The starting design is a nanobody set against an XRE family transcriptional regulator from Kocuria. Its structures and the binding outcomes below are all in silico predictions, with nothing measured.

Target: MQYLRSVLPHGTISVMTTHKQLALSIRSRMALRDMTQAGLADAIGMGRSALSARMGGSREFTFSELQAIAAALGVSLRDLLPATEEEQR

Starting nanobody: EVQLVESGGGLVQPGGSLRLSCAASGYTSSINLTGWYRQAPGKGREFVAAIESGGSTLYADSVKGRFTISRDNSKNTVYLQMNSLRAEDTAVYYCAAELAGTDPRVYWGQGTQVTVSS

Predicted starting complex, target first:
Amino acid sequence: MQYLRSVLPHGTISVMTTHKQLALSIRSRMALRDMTQAGLADAIGMGRSALSARMGGSREFTFSELQAIAAALGVSLRDLLPATEEEQR
Amino acid sequence: EVQLVESGGGLVQPGGSLRLSCAASGYTSSINLTGWYRQAPGKGREFVAAIESGGSTLYADSVKGRFTISRDNSKNTVYLQMNSLRAEDTAVYYCAAELAGTDPRVYWGQGTQVTVSS
Repeated sequence: MQYLRSVLPHGTISVMTTHKQLALSIRSRMALRDMTQAGLADAIGMGRSALSARMGGSREFTFSELQAIAAALGVSLRDLLPATEEEQR
Repeated sequence: EVQLVESGGGLVQPGGSLRLSCAASGYTSSINLTGWYRQAPGKGREFVAAIESGGSTLYADSVKGRFTISRDNSKNTVYLQMNSLRAEDTAVYYCAAELAGTDPRVYWGQGTQVTVSS
């Protein structure tokens, strides 16, 4: 779990699980804001196809991209990210 | 289009349990994600839990271990089992459904009141 492990203060979780849970977290909070994927892309300064690739899992989010998403959705980065188990192993 | 109806809210003591239901009607086969959200008086609406069509679930940290989201496809209904309820869980609970598509629309129910008070 490369992009999440390097920035999280706690343990790690599976990369596959992290991507799926992260995308679900983003979409769930977009719904709360009645925000489209195009609207989110615009809010964080990312191309729509670039955001789609990250949401679908073909590309990884960077930490700075996640910070921008959290800000656009009005949540803390910790609330956006799935729980981790990095410190356990 | 989809219509959502929440039910199961009520008054319960701290430590108690309630089960909320979100019944969907209309074009329900296109629902990709169903979520529960809540809004306490004077506060913004916040995320509680979600379940996507593939079965993956997500919970807000404040409810993990106490709330469980589940789905019964034969009834087009999503449930939120709420255990170990606290006063801070008092809110109107809403379900929302996201339909599949390139830029999907989100549909909201009208809400059900949950009050946790001794």

Numbering runs sequentially along each chain, without an antibody scheme. The nanobody lies along a target helix. Its CDR1 and CDR2 meet the target's Gln21, Leu24 and Ser25, while framework residues Tyr37, Arg45, Phe47 and Trp108 cover the target's Ser28, Arg29 and Leu32. In CDR3, Glu98 forms a salt bridge with the target's Arg27. Each step mutates the best design so far, called the template.

## Step 1: position 56

Problem: Gain, loss or no change in predicted binding from S56V?

Solution: A large loss. Ser56 in CDR2 only grazes the target's Lys20 and Leu24. Valine offers more nonpolar surface, yet the variant has no reliable pose, and the contacts do not explain why.

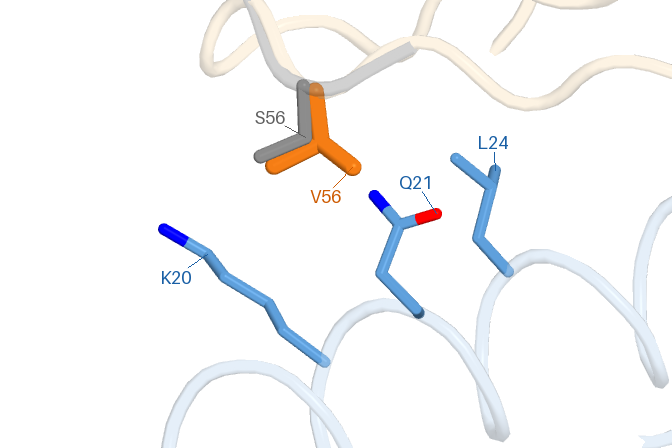
S56V on the template's pose near the target's Lys20, Gln21 and Leu24, with the old side chain gray, the new one orange and target residues blue. Dashes in these pictures mark polar contacts in a single prediction; the text follows the consensus of the predictions, so the two can differ.

## Step 2: positions 50 and 52

Problem: Is A50M with E52Y a predicted upgrade?

Solution: No, a steep downgrade. In CDR2, Ala50 brushes the target's Leu24 and Ser28, and Glu52 rests on Leu24. Two larger side chains may crowd the helix, as no convincing complex emerges.

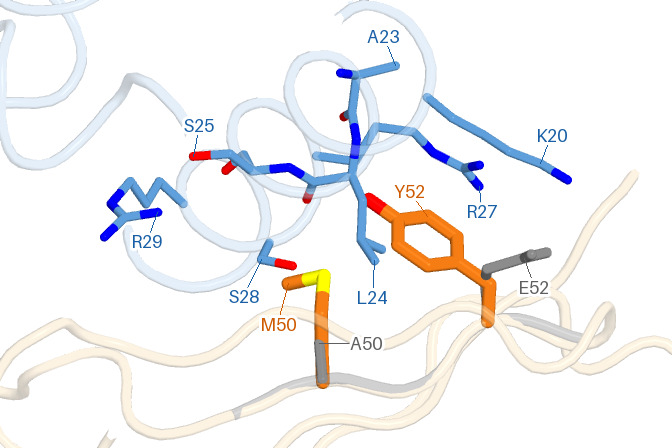
A50M and E52Y on the template's pose, by the target's Leu24 and Ser28.

## Step 3: positions 33, 52 and 58

Problem: Would you expect L33R, E52P and L58R to destabilise the complex?

Solution: Yes, it is predicted to be far less stable. All three original residues, Leu33 in CDR1 and the others in CDR2, pack against the target's Leu24. Two arginines put charge around that greasy side chain and proline constrains the loop, any of which could explain the uncertain pose.

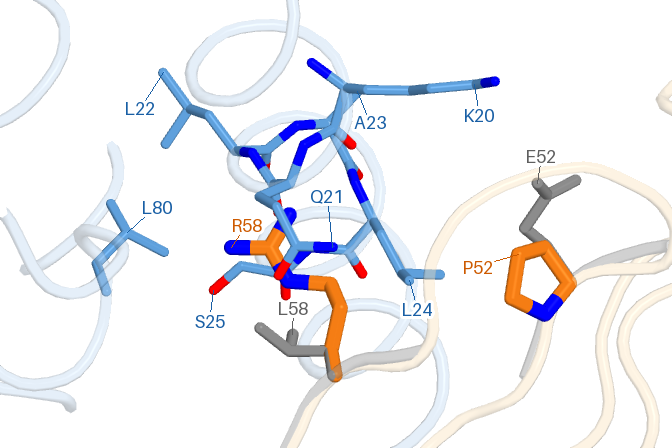
L58R and E52P on the template's pose, near the target's Leu24 and Ser25.

## Step 4: positions 52, 57 and 98

Problem: Do E52K, T57R and E98F bring a predicted gain, loss or no change?

Solution: A heavy loss, with no settled pose. Phenylalanine cannot keep Glu98's salt bridge, and the new CDR2 charges may repel the target's Lys20 and Arg27. Thr57 hydrogen-bonds to the target's Gln21 through its backbone, which arginine could in principle also do.

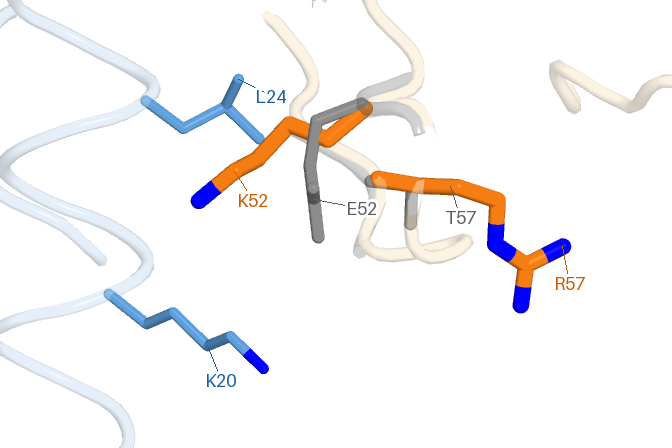
E52K and T57R on the template's pose, beside the target's Lys20 and Leu24.

## Step 5: positions 33, 52 and 98

Problem: Is the trio L33Y, E52Y and E98W an upgrade in modelled binding?

Solution: No, a major downgrade. Rings replace two side chains that touch the target's Leu24 and the acid that pairs with its Arg27. Crowding and the missing charge are both plausible reasons why the nanobody finds no clear seat.

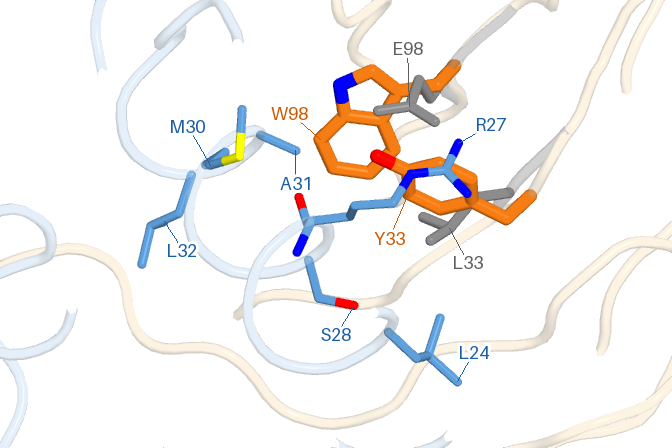
L33Y and E98W on the template's pose, facing the target's Leu24 and Arg27.

## Step 6: positions 56 and 58

Problem: Would you expect S56V with L58I to destabilise the complex?

Solution: No, the complex is likely stabilised, and this becomes the template. Val56 packs against the target's Lys20 and Gln21, a closer fit than serine's. Ile58 keeps leucine's contacts with Leu24 and Ser25 and adds Gln21 and Pro82. The nanobody's Ala50 settles onto Leu24, though Thr57 loses its hydrogen bond, and Asp103 loses its packing on the target's Thr36 and its bond to the Gln37 backbone.

S56V alone fared badly, so isoleucine seems to matter, perhaps by seating CDR2 differently. Whether L58I would suffice alone is untested.

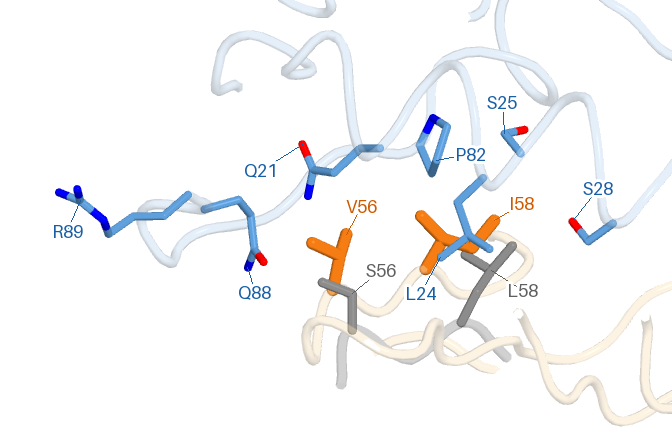
L58I and S56V with the target's Gln21, Leu24, Ser25 and Pro82.

## Step 7: positions 58 and 98

Problem: Gain, loss or no change in computed binding from I58Y with E98G?

Solution: A large loss. Tyrosine may be too big for Ile58's niche against the helix, and glycine leaves the target's Arg27 without its partner. Either could account for the lack of a dependable pose.

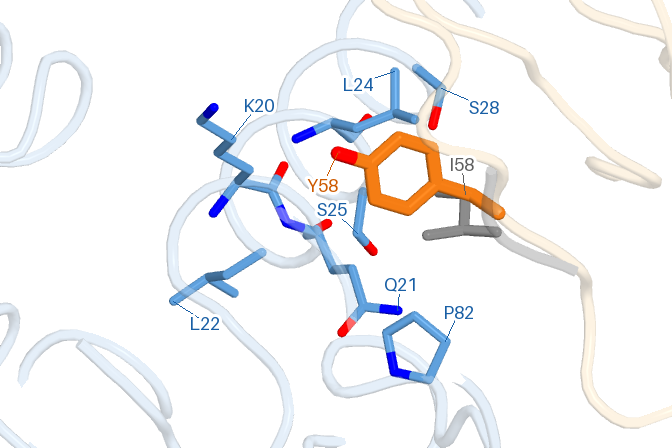
I58Y on the template's pose, among the target's Gln21, Leu24, Ser25 and Pro82.

## Step 8: positions 52 and 56

Problem: Is E52Y with V56S a predicted upgrade?

Solution: No, a sharp downgrade, without a trustworthy pose. Returning to serine presumably gives up valine's packing on the target's Lys20 and Gln21, while tyrosine again puts a ring beside its Leu24.

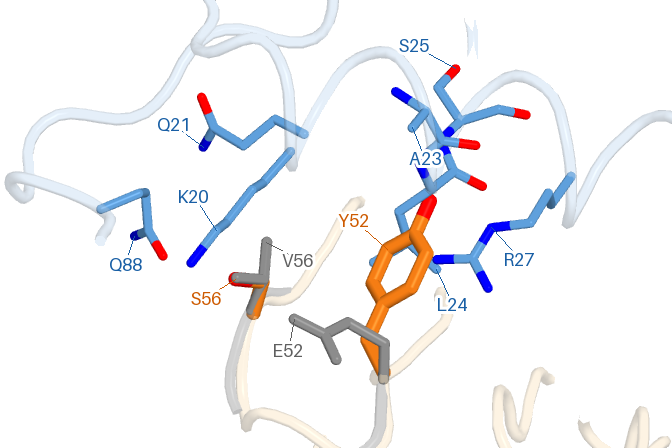
E52Y and V56S on the template's pose, near the target's Lys20, Gln21 and Leu24.

## Step 9: positions 56 and 58

Problem: Would you expect V56S and I58Y to destabilise the complex?

Solution: Yes, it is likely much less stable, and its pose is uncertain. Both branched side chains that pack around the target's Gln21 are gone. A small polar residue and a broad ring probably fit that surface poorly.

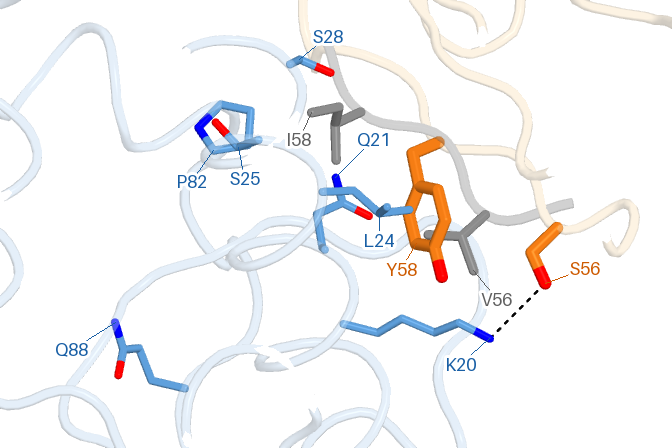
I58Y and V56S with the target's Lys20, Gln21, Leu24 and Ser25.

## Step 10: positions 56 and 103

Problem: Are V56W and D103S a predicted gain, a loss or neither?

Solution: A severe loss, leaving no credible pose. Asp103 in CDR3 now hardly reaches the target's Thr36, so suspicion falls on fitting tryptophan into valine's place against Lys20 and Gln21, though the mutations are not separated.

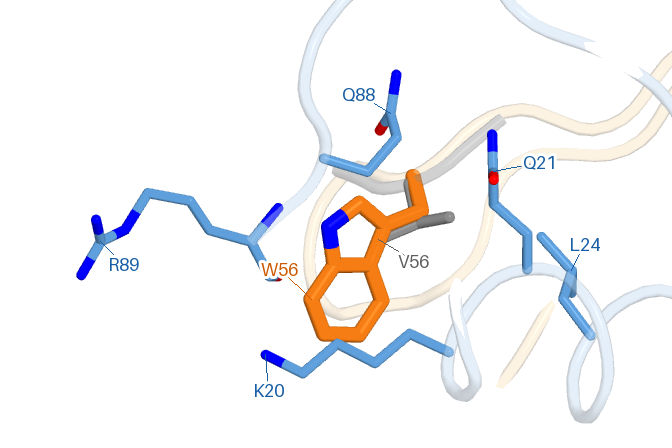
V56W on the template's pose, next to the target's Lys20 and Gln21.

## Step 11: position 33

Problem: Is L33M an upgrade in predicted binding?

Solution: Yes, an upgrade, and it is carried forward. In the template, Leu33 touches the target's Leu24 and Arg27. Methionine keeps both and also reaches Ser28, probably because its flexible, unbranched chain can follow the helix surface.

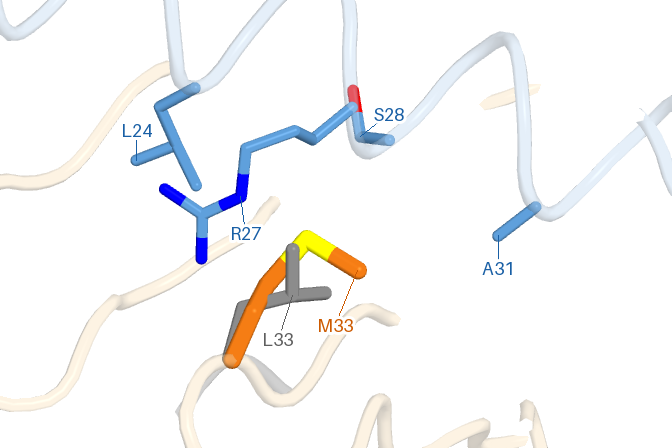
L33M against the target's Leu24, Arg27 and Ser28.

## Step 12: positions 51 and 52

Problem: Would you expect I51Y with E52R to destabilise the complex?

Solution: Yes, severely, according to the prediction, which yields no firm pose. Ile51 only skims the target's Leu24, so tyrosine there may instead disturb CDR2 itself. Arginine reverses Glu52's charge near an already positive stretch of helix.

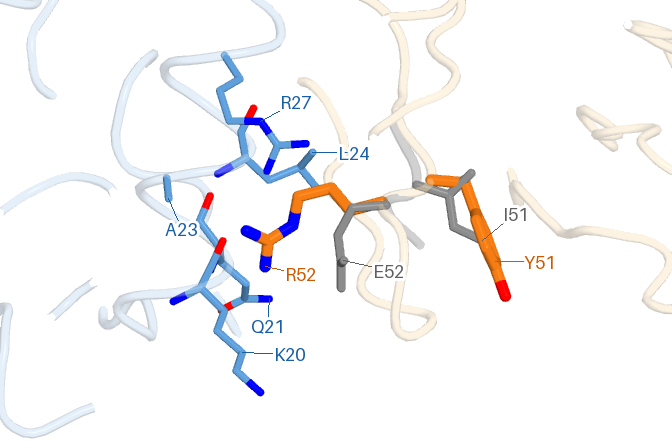
E52R and I51Y on the template's pose, by the target's Lys20, Leu24 and Arg27.

## Step 13: positions 32, 58 and 98

Problem: Gain, loss or no change in modelled binding from N32K, I58P and E98D?

Solution: A large loss, with the pose unresolved. Lysine brings positive charge to a CDR1 position that grazes the target's Arg27, and aspartate may be too short for Glu98's salt bridge. Proline probably cannot reproduce Ile58's packing along the helix.

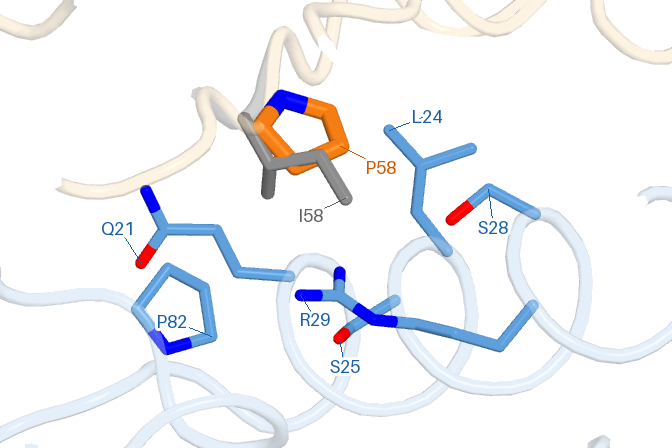
I58P on the template's pose, near the target's Gln21, Leu24 and Ser25.

## Step 14: positions 32, 33 and 106

Problem: Do N32D, M33N and V106Y make a predicted upgrade?

Solution: Yes, and all three enter the template. Val106 in CDR3 touches only the target's Ala31, whereas tyrosine spreads over Met30, Ala31 and Asp34 and hydrogen-bonds to the Met35 backbone.

Elsewhere, contact shrinks. Asp32 has no lasting contact, Asn33 retains only the target's Leu24, and the nanobody's Tyr37 stops packing on Ser28. Tyrosine looks the likeliest contributor, but this step cannot assign credit.

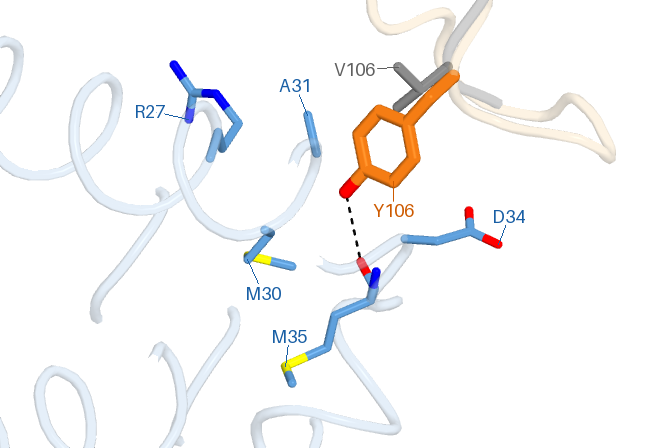
V106Y with the target's Met30, Ala31, Asp34 and Met35.

## Step 15: position 106

Problem: Would you expect Y106S to destabilise the complex?

Solution: Yes, it is likely destabilised. Serine barely reaches the target's Ala31, losing the ring's packing and the bond to Met35. This single mutation shows that Tyr106 contributes in the model, and suggests that a hydroxyl is little use without the reach.

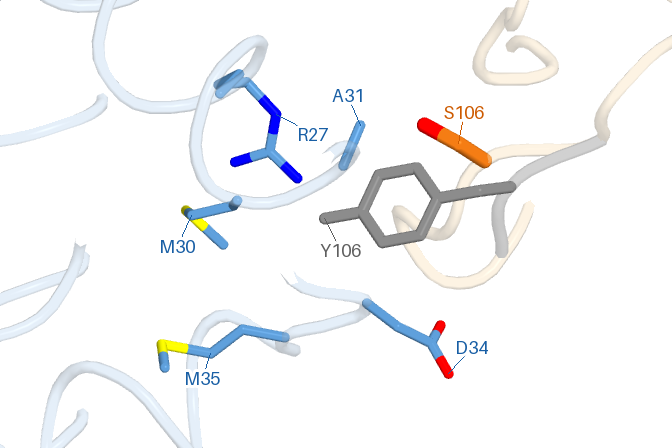
Y106S near the target's Met30, Ala31, Asp34 and Met35.

## Step 16: positions 50, 52 and 106

Problem: Predicted gain, loss or no change from A50R, E52N and Y106L?

Solution: A major loss, with no convincing pose. Ala50 and Glu52 both lie against the target's Leu24, where a long, charged arginine may not fit. Leucine also lacks a side-chain group to hydrogen-bond with the target's Met35.

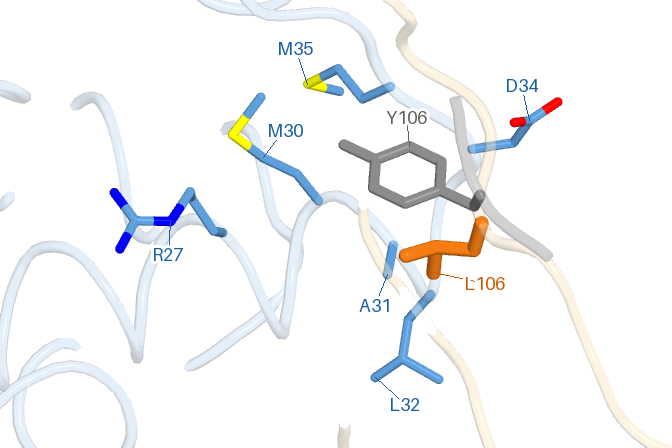
Y106L on the template's pose, beside the target's Met30, Ala31, Asp34 and Met35.

## The resulting design

The best design comes from step 14 and differs from the start by N32D, L33N, S56V, L58I and V106Y. Its predicted binding is far better, and its interface is modelled with confidence.

Final nanobody: EVQLVESGGGLVQPGGSLRLSCAASGYTSSIDNTGWYRQAPGKGREFVAAIESGGVTIYADSVKGRFTISRDNSKNTVYLQMNSLRAEDTAVYYCAAELAGTDPRYYWGQGTQVTVSS

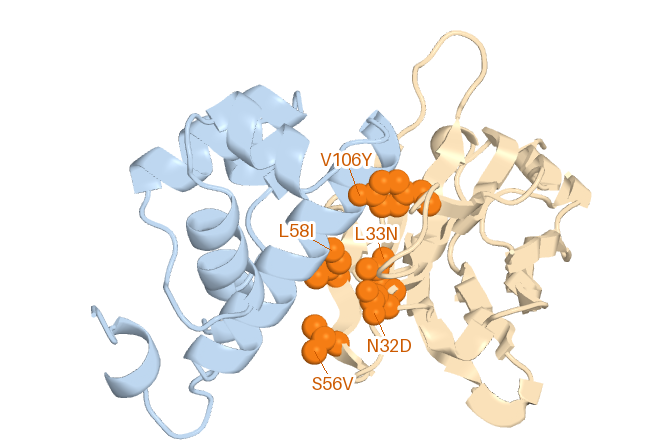
The whole final complex, target pale blue and nanobody pale orange, with side chains that differ from the start as orange spheres.

## What this target wants

The predictions favor close packing along the target's helix from Lys20 to Leu32. At one end, that means compact, branched side chains, the nanobody's Val56 and Ile58 together. At the other, it means a ring with a hydrogen-bonding tip, Tyr106, reaching the target's Met35 backbone. The unmutated framework residues Tyr37, Arg45, Phe47 and Trp108 cover the target's Ser28 to Leu32.

Around the target's Leu24, the predictions favor keeping Ala50 and Glu52, with a modest side chain at nanobody position 33: methionine beats leucine, and asparagine is tolerated in combination. They also favor keeping Glu98 opposite the target's Arg27.

Avoid large rings, prolines and added positive charge in CDR1 and CDR2. These warnings, like the case for Ala50, Glu52 and Glu98, come from combined mutations, so no single substitution is proven responsible.